Interviewer: The target is a helix-turn-helix domain-containing protein from Xanthocytophaga, with this sequence: MDELLTYDQVAELLKVKKTTVKNWASLGKIPKTGIRGRFSRKAIEAWIEMQHVPSAIEIMKENLRNFKRK

The starting antibody Fv, with heavy (HC) and light (LC) chains each numbered sequentially, is: VH: EVKLVESGGGLVQPGGSLKLSCATSGFTFSDNVMYWVRQNSEKRLEWVAFIRPDGSQKFYADIVKGRFTISRDNAKNTLYLQMSRLKSEDTAMYYCTRINYPVDDDDDDDVLENDWGQGTLVTVSA VL: DIQMTQTTSSLSASLGDRVTISCRASQDIDDDLNWYQQKPDGTVKLLIFYADNLASGVPSRFSGSGSGTDYSLTISNLEQEDIATYFCQQHDVDYSTFGGGTKLEIL

Where does it sit?

Designer: On a lysine-rich helical face and neighboring loops. HC meets target K17, N23, L27 and G28, while LC meets K18, T19, K22, A25, K32 and R36. All structures and binding outcomes here are computed from models, not measured.

Interviewer: What does the first trial, HC Y101T with LC D32S, do?

Designer: It is predicted to bind worse. HC Y101, in CDR-H3, rests against target N23, and LC D32, in CDR-L1, forms salt bridges with K22 and R36. Without that ring and charge, the model finds no reliable placement.

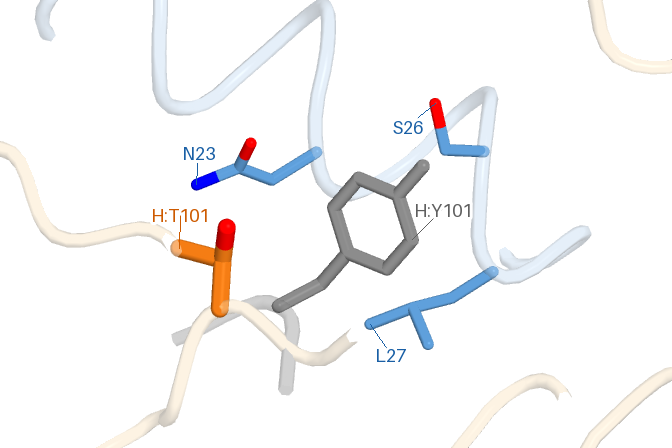
HC Y101T, overlaid on the earlier pose near target N23, S26 and L27, with the old side chain gray, the new orange and the target blue. Here and below, any dashes link polar atoms that lie close in one sampled model; the text counts only contacts that most of the models share.

Interviewer: And HC R52K, P53Y and D110L?

Designer: Predicted binding is worse. In CDR-H2, R52 and P53 lie against target L27, while D110 in CDR-H3 pairs with K17. Leucine cannot make that salt bridge, but any of the changes could explain the uncertain pose.

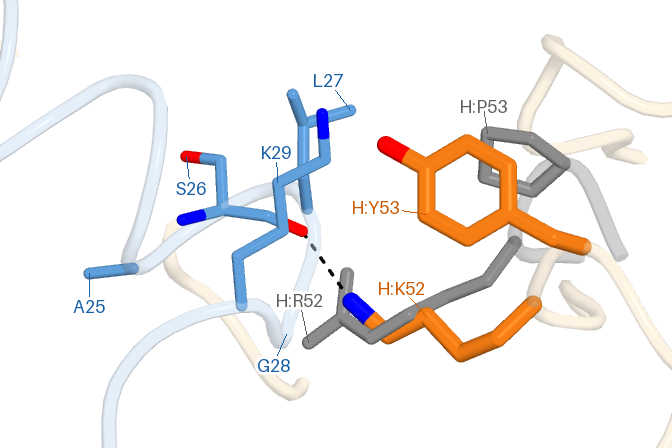
HC R52K and P53Y beside target S26, L27 and G28.

Interviewer: What about HC R52Y, D107Y and D110L?

Designer: This too is predicted to bind worse, with no dependable pose. HC D107 has no stable contact to lose, so replacing R52 or again removing the charge facing target K17 may matter more.

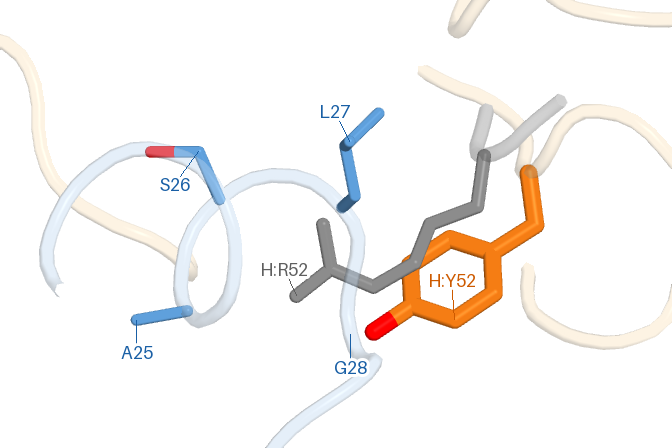
HC R52Y, overlaid on the earlier pose near target L27 and G28.

Interviewer: HC Y101N with LC Y50K?

Designer: The pair is predicted to bind worse, and its placement is unclear. Both contacting rings go, including LC Y50 in CDR-L2, which lies on target T19 and K22. A lysine there may be repelled by K22.

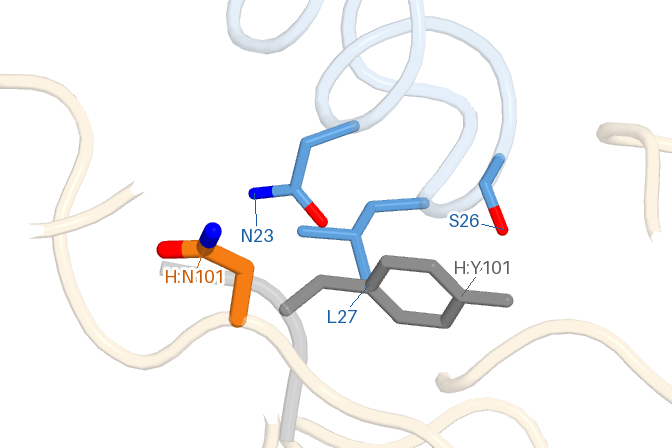
HC Y101N near target N23, S26 and L27.

Interviewer: How do HC R52K and D110E fare?

Designer: They are predicted to bind far better, giving the best design so far. HC K52 trades arginine's packing on target L27 and G28 for packing on S26 and a hydrogen bond to its backbone. HC E110 hydrogen-bonds to T19 instead of pairing with K17. Elsewhere, HC Q57 bonds to the G28 backbone, HC V103's backbone bonds to W24, and HC D105 touches V16. The heavy chain seems to seat more fully, though neither change is tested alone.

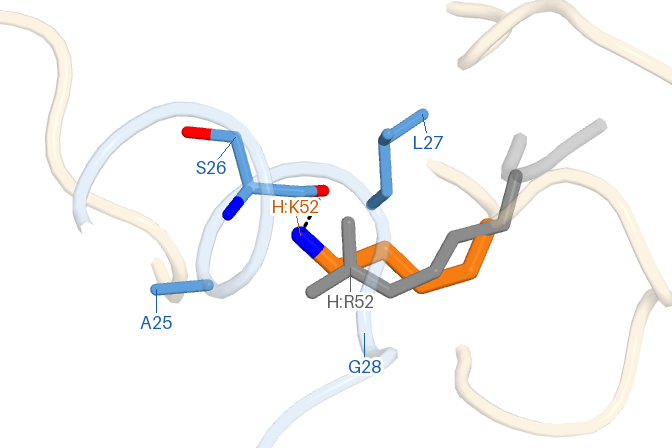
HC R52K beside target S26, L27 and G28.

Interviewer: From there, HC Y101K and LC Y95T?

Designer: Far worse binding is predicted, without a trustworthy pose. HC Y101 now spans target N23, S26 and L27, a patch that a charged, flexible lysine may cover poorly. LC Y95 has no lasting contact.

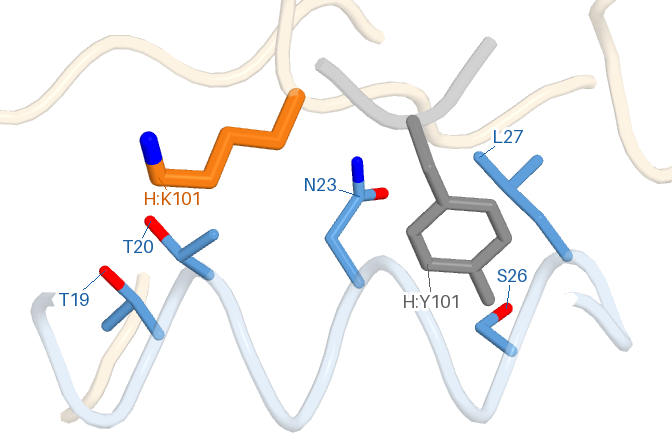
HC Y101K near target N23, S26 and L27.

Interviewer: And HC D31Y, Y101L and V103F?

Designer: That variant is predicted to bind far worse and cannot be placed reliably. HC D31 only grazes target L27. Leucine lacks Y101's flat ring, and phenylalanine might crowd the spot where V103's backbone meets target W24.

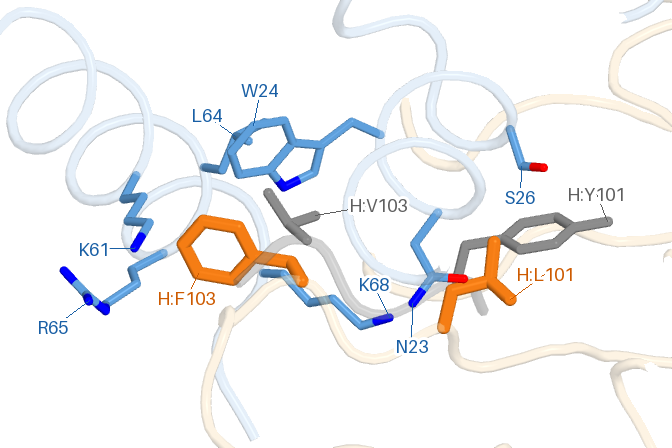
HC V103F and Y101L with target residues including N23, W24 and S26.

Interviewer: What of HC D105E with LC D30N and Y50F?

Designer: They are predicted to bind far worse. HC D105 fits against target V16, K17 and T20, whereas the longer glutamate holds no stable contact. LC N30 gives up salt bridges to K18 and K22 for contacts with T6, G37 and R38. LC F50 still packs but lacks the hydroxyl that bonded to N23. The antibody shifts, with HC Y101 moving from S26 and L27 to T19 and K22.

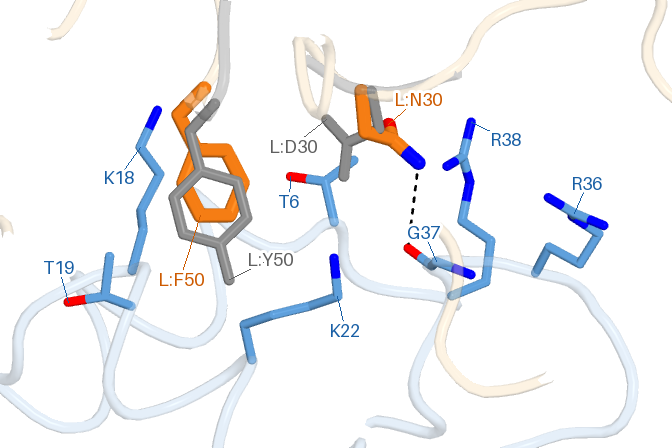
LC D30N and Y50F near target T6, K22 and R38, with the old binder overlaid on the new pose.

Interviewer: LC D30L and V93P?

Designer: These are predicted to bind better, and both carry forward. LC L30 loses the salt bridges to target K18 and K22 but keeps its backbone bond to K22 and nestles against Y7 and R36. Nonpolar contact with that ring and the arginine's stem may repay the lost charge. LC P93, in CDR-L3, stays on A25 and K32, leaves S26, and may stiffen its loop.

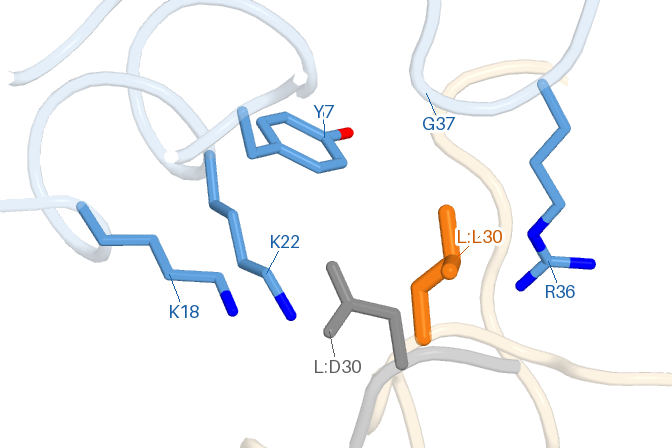
LC D30L among target Y7, K18, K22 and R36.

Interviewer: What happens with HC E110D and E113Y, plus LC D32E?

Designer: The prediction is better binding, making this the best design so far. HC E110 has by now lost steady contact, and aspartate engages both target K17 and T19. LC E32 keeps the R36 salt bridge, trades the one with K22 for packing, and hydrogen-bonds to Y7, plausibly through its extra reach. HC Y113 comes along without a stable contact.

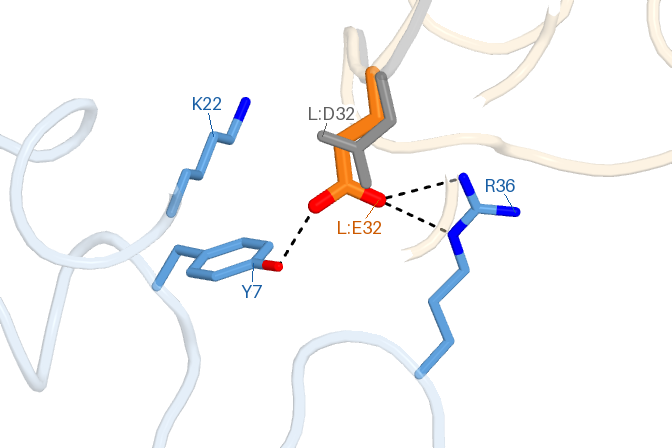
LC D32E among target Y7, K22 and R36.

Interviewer: HC D105N and D106Y?

Designer: Predicted binding is far worse, and the pose is unresolved. HC D105 hydrogen-bonds to target T20 and the K17 backbone, and HC D106's backbone also bonds to K17. Removing negative charge beside that lysine may loosen the loop.

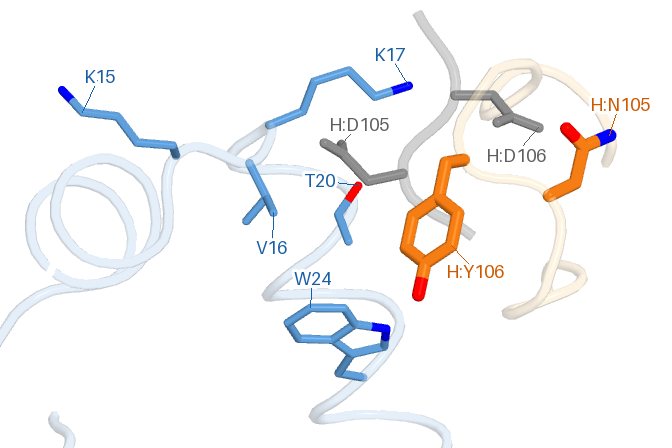
HC D105N and D106Y, overlaid on the earlier pose near target V16, K17 and T20.

Interviewer: And HC K52W and D106E with LC I29S?

Designer: It is predicted to bind far worse, with no convincing placement. Tryptophan probably cannot reproduce HC K52's bond to target S26, and serine offers less surface than LC I29 against R36. The part played by HC E106 is unclear.

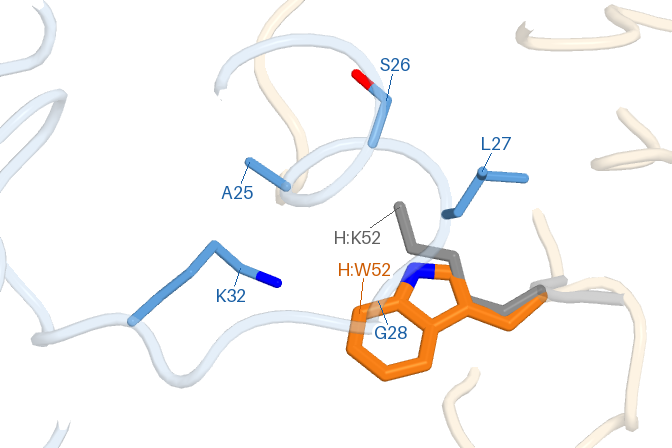
HC K52W, overlaid on the earlier pose near target S26 and L27.

Interviewer: How about HC Y101F with LC L30S?

Designer: Far worse binding is expected, and the model settles on no pose. HC F101 keeps the ring but not the hydroxyl, while LC S30 loses leucine's bulk against target Y7 and R36. Either could be responsible.

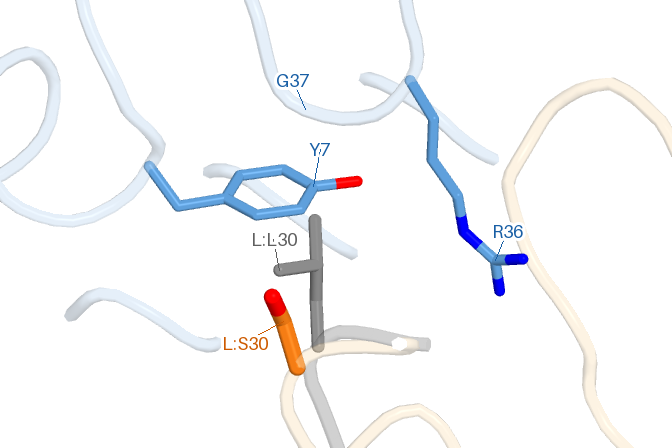
LC L30S, overlaid on the earlier pose near target Y7 and R36.

Interviewer: HC S56R and D104Y?

Designer: The combination is predicted to bind far worse. HC position 56 makes no lasting contact either way. HC D104 only brushes target T20, whereas tyrosine leans on K17, and HC D110's salt bridge to K17 disappears. The ring may be displacing a more useful partner.

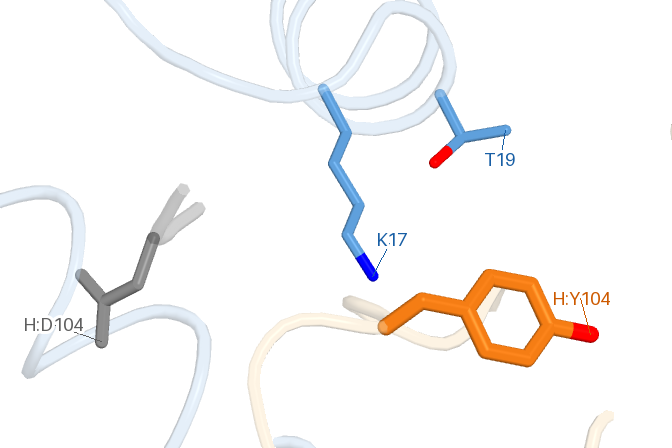
HC D104Y near target K17 and T19, with the old binder overlaid on the new pose.

Interviewer: What about HC Y101F and D110M with LC P93R?

Designer: They are predicted to bind far worse, with placement uncertain. Besides the lost tyrosine hydroxyl, methionine cannot replace HC D110's polar bonds to target K17 and T19, and LC R93 would put positive charge beside K32.

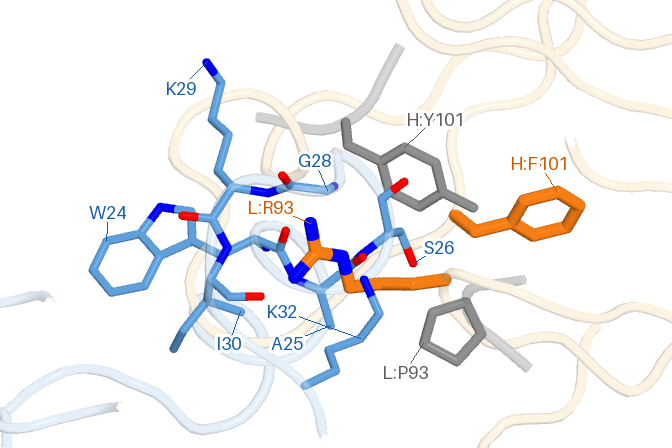
LC P93R and HC Y101F, overlaid on the earlier pose near target A25, S26 and K32.

Interviewer: HC P102T and LC E32D?

Designer: This pair is predicted to bind far worse. LC D32 forms salt bridges with target K22 and R36 but no longer reaches Y7. HC T102 keeps the backbone bond to N23, yet HC V103 trades its W24 bond for packing, and HC D105 releases V16 and the K17 backbone. Proline may have been holding CDR-H3 in shape.

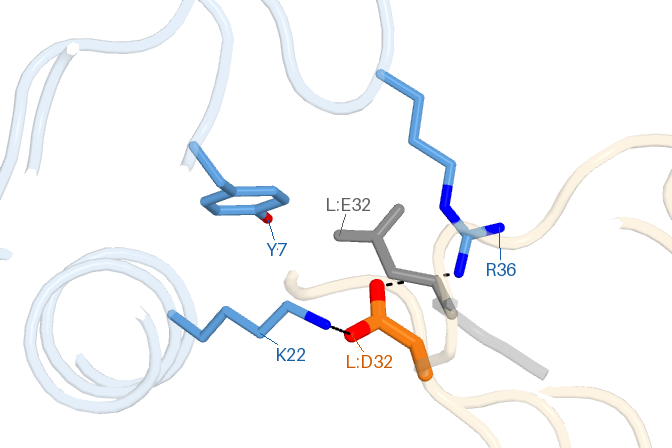
LC E32D among target Y7, K22 and R36.

Interviewer: And HC Y101D with D110T?

Designer: Again, predicted binding is far worse, with no firm pose. Aspartate lacks the ring covering target N23, S26 and L27, and threonine cannot form a salt bridge with K17.

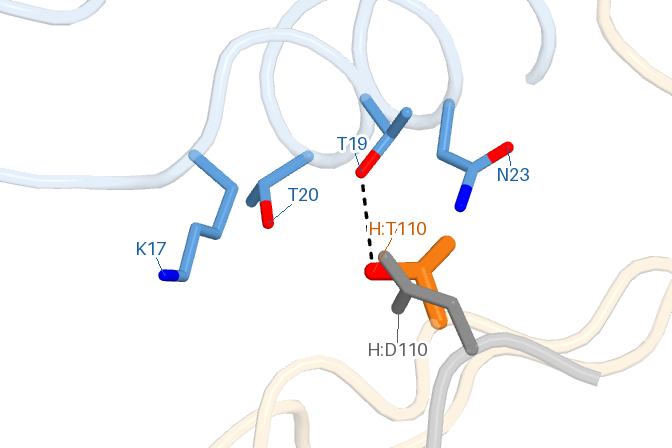
HC D110T near target K17, T19 and T20.

Interviewer: Which design is best overall?

Designer: The one with HC R52K and E113Y and LC D30L, D32E and V93P, with HC 110 back to aspartate. It is predicted to bind far better than the start, with a confidently modeled interface.

Its sequence is: VH: EVKLVESGGGLVQPGGSLKLSCATSGFTFSDNVMYWVRQNSEKRLEWVAFIKPDGSQKFYADIVKGRFTISRDNAKNTLYLQMSRLKSEDTAMYYCTRINYPVDDDDDDDVLYNDWGQGTLVTVSA VL: DIQMTQTTSSLSASLGDRVTISCRASQDILDELNWYQQKPDGTVKLLIFYADNLASGVPSRFSGSGSGTDYSLTISNLEQEDIATYFCQQHDPDYSTFGGGTKLEIL

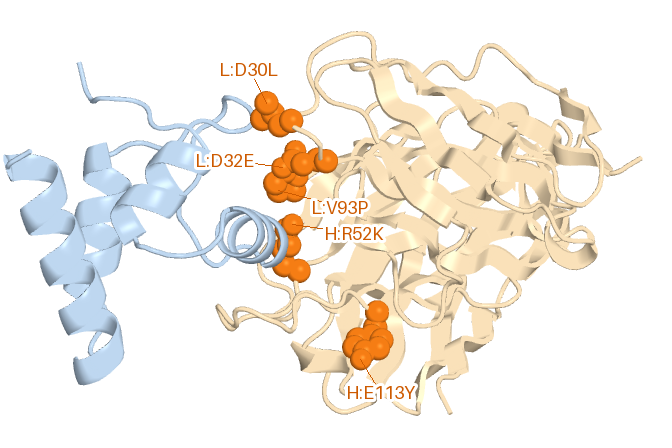
The final complex, with the target pale blue, the binder pale orange and side chains differing from the start as orange spheres.

Interviewer: What does this target want from a binder?

Designer: The predictions favor aspartates at HC 105 and 110 around target K17, T19 and T20, tyrosine at HC 101 across N23, S26 and L27, and lysine at HC 52 reaching the S26 backbone. HC P102 and V103 add backbone bonds. Around target Y7, K22 and R36, they favor nonpolar LC I29 and L30 beside acidic E32 and D92, with LC Y50 bonding to N23 and compact P93 against A25 and K32.

They disfavor replacing HC Y101, removing those CDR-H3 charges, crowding K17 with rings, or putting positive charge near the target's lysines. Since changes always come in groups here, each single-position preference remains an inference.